Client: An arginine on one of the target's loops faces a run of acidic side chains on my 65-residue minibinder. The target is an Immunity protein 30 domain-containing protein from Pseudomonas.

Target sequence: MTSISDTFDQLCVLVALSYDETGDGGFESRLLDILKLVKSHPQARDLFVEKFKIMLSSRVTPLEVVEFCMRELQWEEVKCFALALYQPSINPRSHALAGLISVYEEVWPDEDLYRYYCDRSL

Starting binder: SEEELFEEYIKFKYSHRRAARKLEDAVEEGKISLEEFRRAMEELERELAKFLEAYRRRKAELAAQ

Modelled complex:
């Protein structure tokens, strides 16, 4: 029996494998699968928040998972944790975290990396 | 074509992200100092700015045709 937690982790492994191979955005369908899983289980929000927080400090899963999901979900818990980790003088990940934090802004500079977000404009 | 130019743009943006990730890895693995990281990141940002400037010019040239 595969739990929601296990399903999420399995999808993240697939993203990581795709990212290391190509990294040209061909993994977007796997990112969308993760977003759909999260949106279809709103009662499991606390579980997913914890998963996303772990990803912010882990180097295993690309931050694009969090970036892609948070653009639509706009979860404050994840934003606040990313802001706490953003320390450009001592944390080398701060450049990538700044990019992720930008998904909470009205204008997102990297929106065009993802067809899901780019093609939704009228 | 505009499609070929956009594909080049997307590939460059992901390549830039992968390069930045490799620098982050190098710092965490102790292969470079934080100061060396900052200098390398500045160089990557200059390369991105140069690419974006060229991209905008080529896009404008195509739109004028």
């Amino acid at each position: 029996m595969t739990s929601i937690s296990d399903t999420f982790d399995q999808l993240c492994v697939l993203v990581a494998l795709s990212y290391d191979e190509t990294g040209d955005g061909g993994f977007e369908s796997r990112l969308l699968d993760i977003l759909k899983l999260v949106k279809s289980h709103p009662q499991a929000r606390d579980l997913f928040v914890e998963k996303f927080k772990i990803m912010l400090s882990s180097r295993v899963t690309p931050l694009e998972v969090v970036e892609f999901c948070m653009r639509e979900l706009q979860w404050e818990e994840v934003k606040c944790f990313a802001l706490a980790l953003y320390q450009p003088s001592i944390n080398p990940r701060s450049h990538a975290l700044a990019g992720l934090i930008s998904v909470y802004e009205e204008v997102w500079p990297d929106e065009d990396l993802y067809r899901y977000y780019c093609d939704r404009s009228l | 074509s505009e499609e070929e130019l956009f594909e080049e743009y997307i590939k460059f943006k992901y390549s830039h992200r992968r390069a930045a990730r490799k620098l982050e890895d190098a710092v965490e693995e102790g292969k470079i100092s934080l100061e060396e990281f900052r200098r390398a990141m500045e160089e990557l940002e200059r390369e991105l700015a140069k690419f974006l400037e060229a991209y905008r010019r080529r896009k404008a040239e195509l739109a004028a045709q």

Consultant: Every structure and binding effect I describe is computed, not measured. Each candidate is built on the best design so far and compared with it.

Client: Binder Tyr14 rests against target Phe27 and Leu113. Quick sanity check on Y14F: gain, loss, or wash?

Consultant: A predicted wash, so Tyr14 stays. Phenylalanine keeps those partners and adds target Glu64 and Tyr114, suggesting the hydroxyl is dispensable.

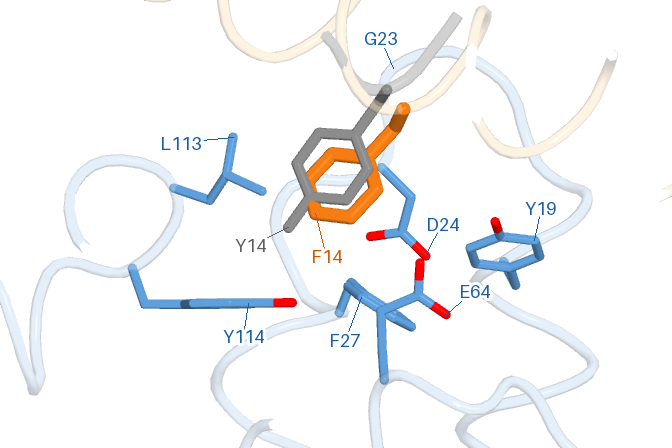
Y14F, with the old side chain gray, the new one orange, and target residues including Phe27 and Leu113 blue. The close-ups each come from a single predicted structure, whose polar contacts are dashed; only those that persist from model to model count as bonds in the text.

Client: Binder Tyr9 hydrogen-bonds to target Asp112, and binder Val27 touches target Pro92. Would I regret ordering Y9D with V27G?

Consultant: Probably; predicted binding gets far worse, with no reliable placement of the binder. Aspartate may repel target Asp112, and glycine may loosen the binder's first helix, but their effects can't be separated.

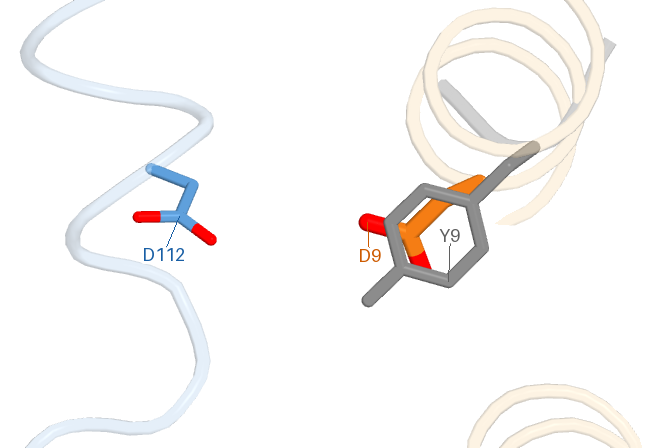
Y9D with target Asp112.

Client: Does Y14E, replacing the ring against target Phe27 and Leu113, make the binder less effective?

Consultant: Yes, far less effective in the prediction. Glutamate only grazes target Tyr19, Asp24 and Phe27. A negative charge probably suits this oily patch with acidic neighbors poorly.

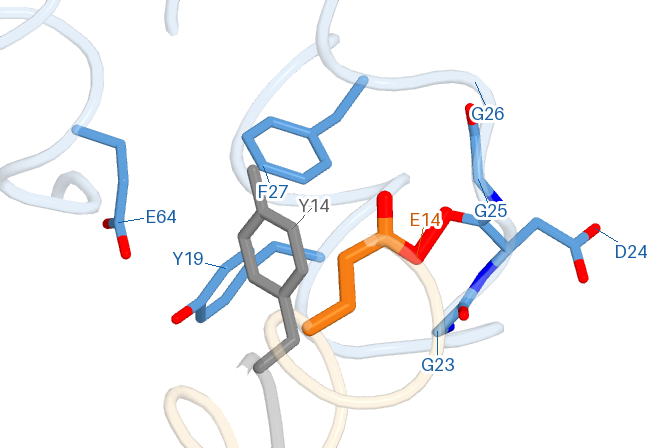
Y14E with target Tyr19, Asp24 and Phe27.

Client: Does Y14L, at that same patch, leave binding unchanged?

Consultant: No, modelled binding drops sharply. Leucine meets target Tyr19 and Phe27 but misses Leu113. Being hydrophobic seems insufficient without a ring's reach and flat face.

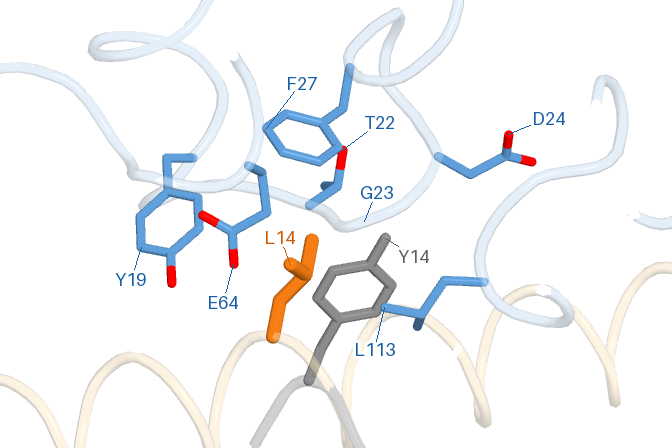
Y14L with target Tyr19, Phe27 and Leu113.

Client: I only have budget for improvements. Phe37, on the binder's second helix, lies against target Pro92. Does F37V qualify?

Consultant: It doesn't; predicted binding falls steeply, and no trustworthy bound arrangement emerges. Aromatic rings stack well on proline, and valine is probably too short to substitute.

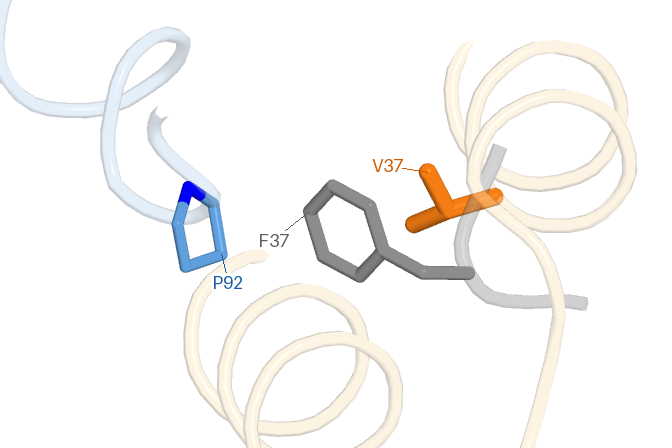
F37V with target Pro92.

Client: Binder Arg17 forms salt bridges with target Glu64, Glu67 and Asp110, and touches Leu113. Is R17N a gain, loss, or wash?

Consultant: A large predicted loss. Asparagine just brushes target Tyr19, Glu64 and Asp110. Short and neutral, it loses the salt bridges, which likely explains the drop.

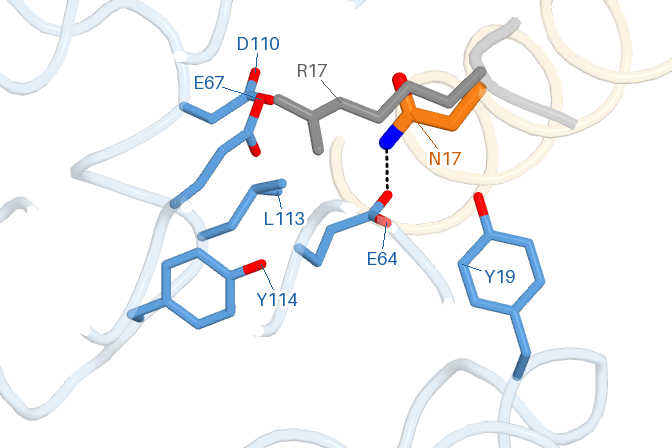
R17N with target Glu64, Glu67 and Asp110.

Client: Binder Leu34 skims target Ser89 and Ile90, while binder Glu45 hydrogen-bonds to target His95. Would I regret L34S with E45M?

Consultant: Probably; computed binding gets worse. Serine makes no lasting contact, and methionine leans on target His95 without the hydrogen bond. Either change could be responsible.

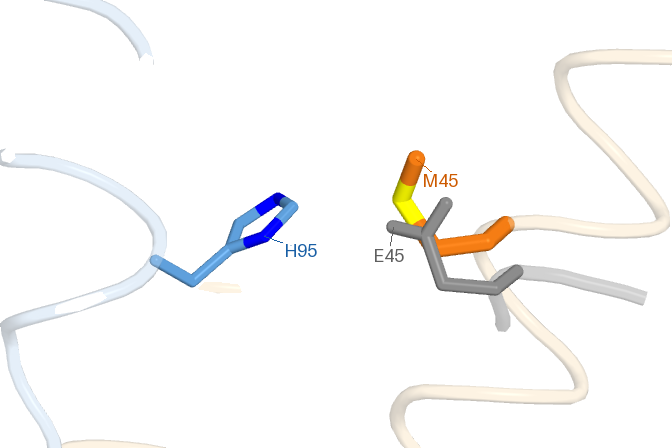
E45M with target His95.

Client: Back to the binder arginine bridging target Glu64, Glu67 and Asp110. Does R17K render the binder less effective?

Consultant: No, about equally effective by prediction, so we keep the starting design. Lysine still pairs with target Glu64 and Asp110, so a long, positive side chain seems sufficient here.

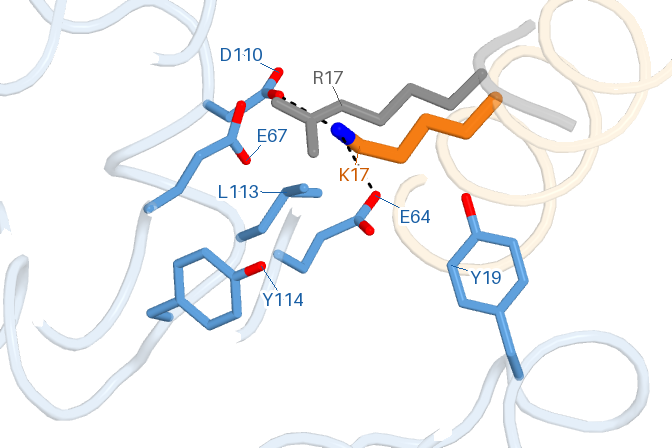
R17K with target Glu64, Glu67 and Asp110.

Client: Binder Phe6 touches target Asp112, and binder Tyr14 touches target Phe27 and Leu113. Does F6H with Y14F leave binding unchanged?

Consultant: No, predicted binding goes up, making this the best design so far. Histidine hydrogen-bonds to the backbone of target Asp112, while phenylalanine nestles among target Phe27, Glu64, Leu113 and Tyr114. Y14F alone is neutral, which points to the histidine or the combination, but no candidate carries F6H alone.

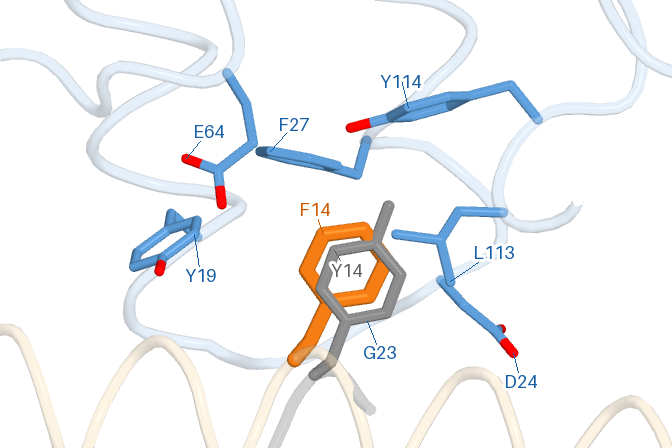
Y14F with target Phe27, Glu64, Leu113 and Tyr114.

Client: With both carried forward, binder Leu52 has no stable target contact. Does L52R earn a place in my budget?

Consultant: It doesn't; expected binding is far weaker. Arginine gains a salt bridge to target Asp110, while binder Phe14 trades target Tyr114 for Tyr19 and Gly23. The contacts don't clearly explain so large a loss; perhaps leucine helps hold the binder's helices together.

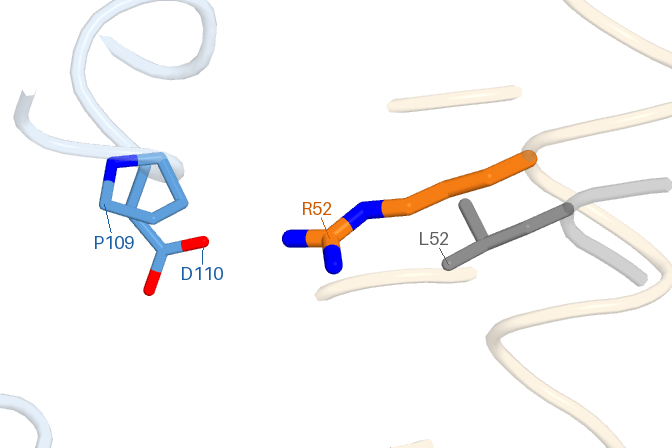
L52R with target Pro109 and Asp110.

Client: Binder Ile10 grazes target Asp24 and Leu113, and binder Glu24 forms a salt bridge with target Arg93. I10V plus E24D: gain, loss, or wash?

Consultant: A modelled loss. Valine settles against target Leu113. The shorter aspartate leaves target Arg93 and hydrogen-bonds to target His95, which loses its bond to binder Glu45. That exchange may be the cost.

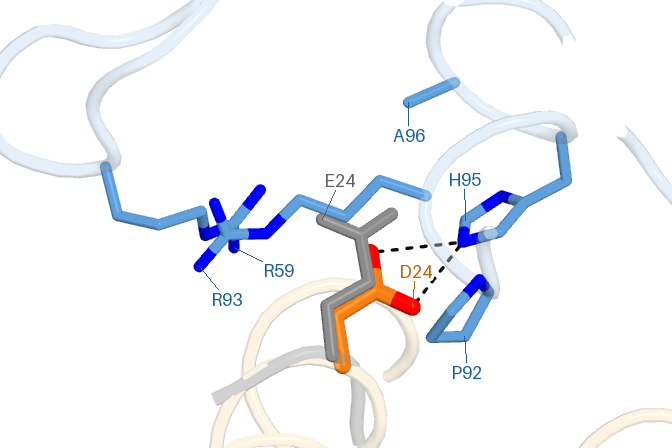
E24D with target Arg93 and His95.

Client: Would I regret ordering I10V alone, given isoleucine's faint contact with target Asp24 and Leu113?

Consultant: Not really; predicted binding is about the same, and Ile10 stays. Valine again meets target Leu113, so the preceding loss probably comes from E24D.

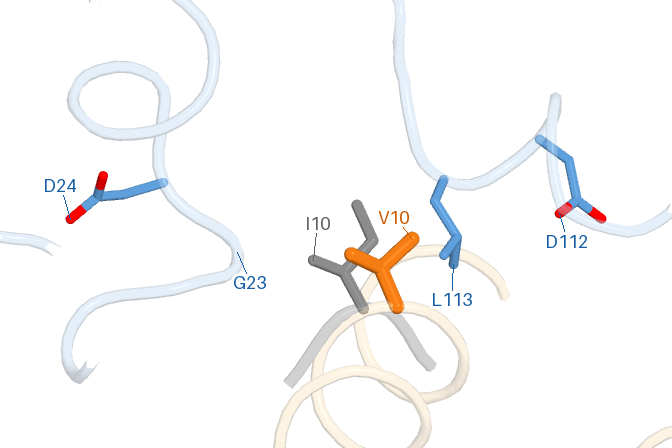
I10V with target Asp24 and Leu113.

Client: Binder Arg17 still bridges target Glu64, Glu67 and Asp110. Does R17K make this version less effective?

Consultant: Yes, less effective in this prediction. Lysine keeps those salt bridges, so they don't explain it, though binder Leu34 loses touch with target Ile90. A substitution tolerated in one design can be costly in another.

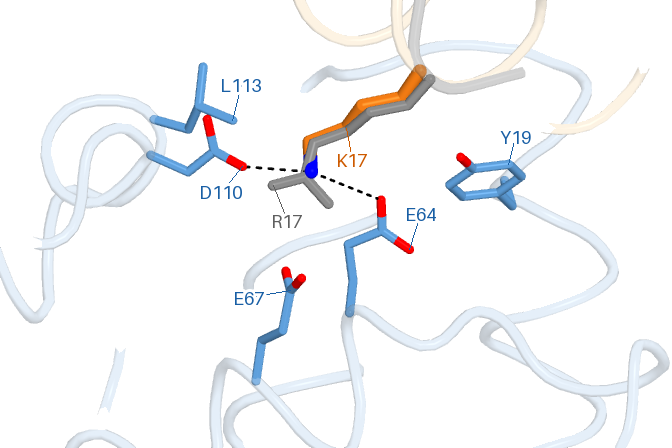
R17K with target Glu64, Glu67 and Asp110.

Client: Binder Phe14 sits among target Phe27, Glu64, Leu113 and Tyr114, and binder Arg21 hydrogen-bonds to target Arg59's backbone. Does F14N with R21N leave binding unchanged?

Consultant: No, computed binding plunges. The binder shifts, its Asn14 bonding to target Tyr19's backbone and its Asn21 resting on target Arg59. Binder Tyr9 loses target Asp112, and binder Lys13 loses its bridge to target Asp110. Removing the ring is a plausible cause, but R21N may contribute.

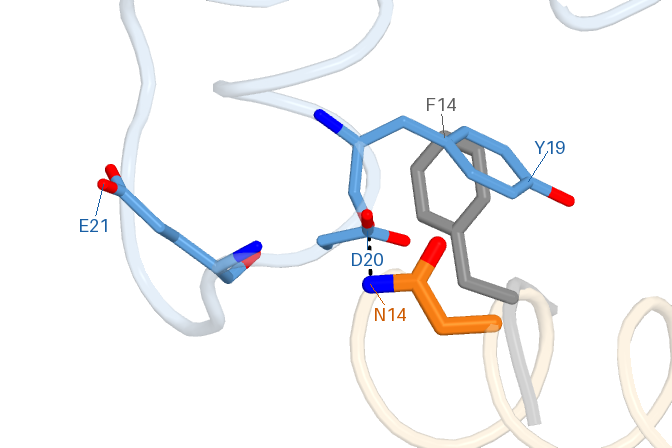
F14N with target Tyr19, Asp20 and Glu21, the old binder overlaid on the new pose.

Client: Binder Met41 lies against target His95. Does M41I qualify for my budget?

Consultant: It qualifies; predicted binding goes up, and this becomes the best design so far. Isoleucine keeps the contact, and binder Glu45 now presses against that histidine too. The stiffer, branched side chain may steady this corner.

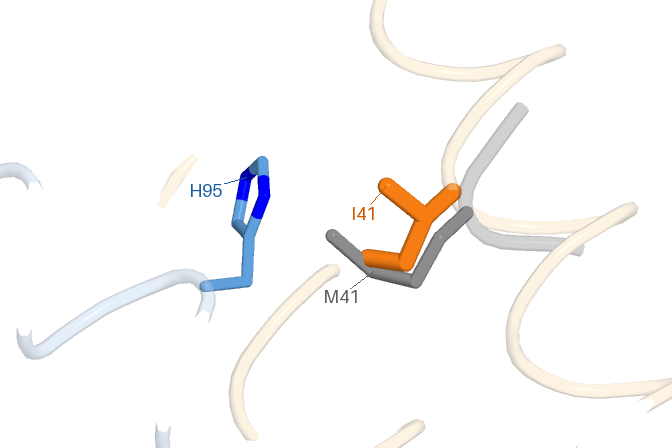
M41I with target His95.

Client: Binder Glu28 leans on target Arg59, that loop arginine. Quick check on E28M: gain, loss, or wash?

Consultant: A predicted loss. Methionine still touches the arginine but carries no charge. Glutamate probably offers electrostatic attraction even without a direct salt bridge.

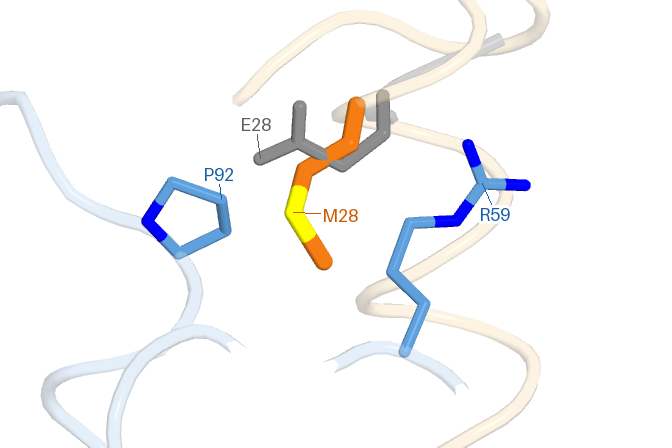
E28M with target Arg59 and Pro92.

Client: Binder Ile10 now brushes target Gly23 and Leu113, and binder Arg38 has no lasting target partner. Would I regret I10V with R38H?

Consultant: Not really; expected binding is essentially unchanged, so neither is kept. Valine contacts target Leu113 and histidine hydrogen-bonds to target Pro88's backbone. Added contacts evidently need not bring a gain.

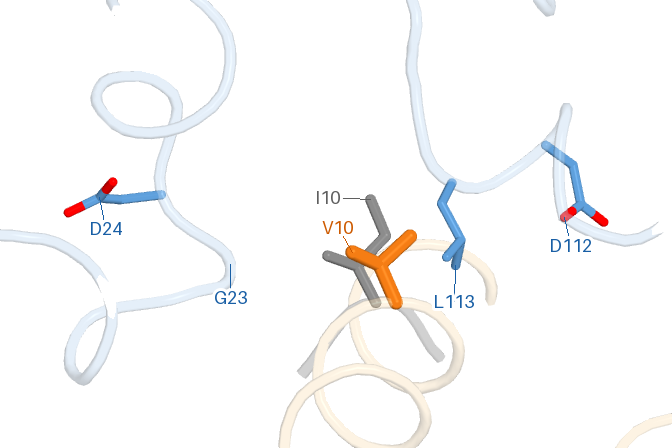
I10V with target Gly23 and Leu113.

Client: Binder Glu7 makes no persistent target contact, and binder Ile10 still skims target Gly23 and Leu113. Does E7K with I10V make the binder less effective?

Consultant: No, about equally effective as modelled, and neither is adopted. Valine rests on target Leu113, while lysine finds no regular partner, probably explaining why the charge reversal is tolerated.

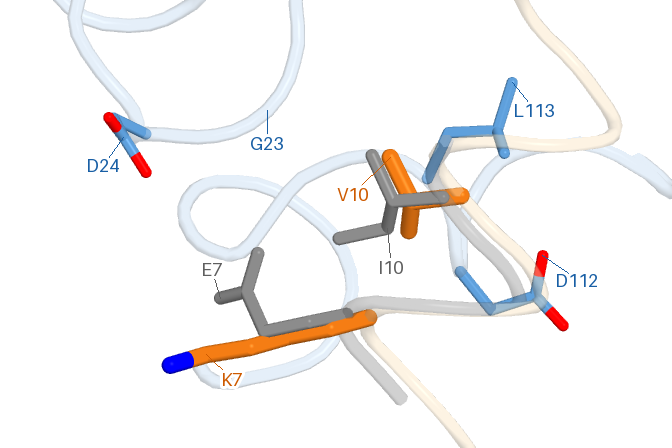
I10V and E7K with target Gly23, Asp24, Asp112 and Leu113.

Client: Which design is best overall?

Consultant: The one carrying F6H, Y14F and M41I. It is predicted to bind far better than the start, with a confidently modelled interface.

Its sequence: SEEELHEEYIKFKFSHRRAARKLEDAVEEGKISLEEFRRAIEELERELAKFLEAYRRRKAELAAQ

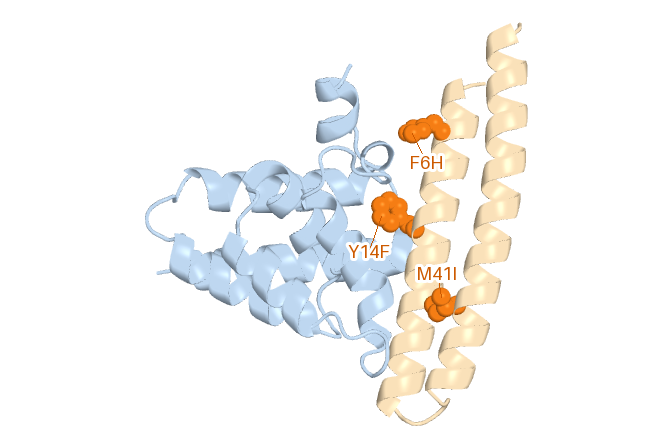
The final complex, with the target pale blue, the binder pale orange and side chains that differ from the start as orange spheres.

Client: So what does this target want from a binder?

Consultant: On the binder's first helix, the predictions favor an aromatic ring at position 14 against target Phe27 and Leu113, with phenylalanine there best accompanied by His6. They also favor complementary charges. Binder Lys13 and Arg17 face the target's acidic cluster of Glu64, Glu67 and Asp110, with arginine the safer choice at 17. Binder Glu24 reaches target Arg93, while binder Asp25, Glu28 and Glu29 flank target Arg59. Binder Tyr9 adds a hydrogen bond to target Asp112.

On the second helix, they favor binder Leu34 and aromatic Phe37 around target Pro92, with branched Ile41 and hydrogen-bonding Glu45 at target His95. They argue against removing the rings at binder positions 14 and 37, neutralizing 17 or 28, shortening the acid at 24, or putting arginine at 52, even though it offers a new salt bridge.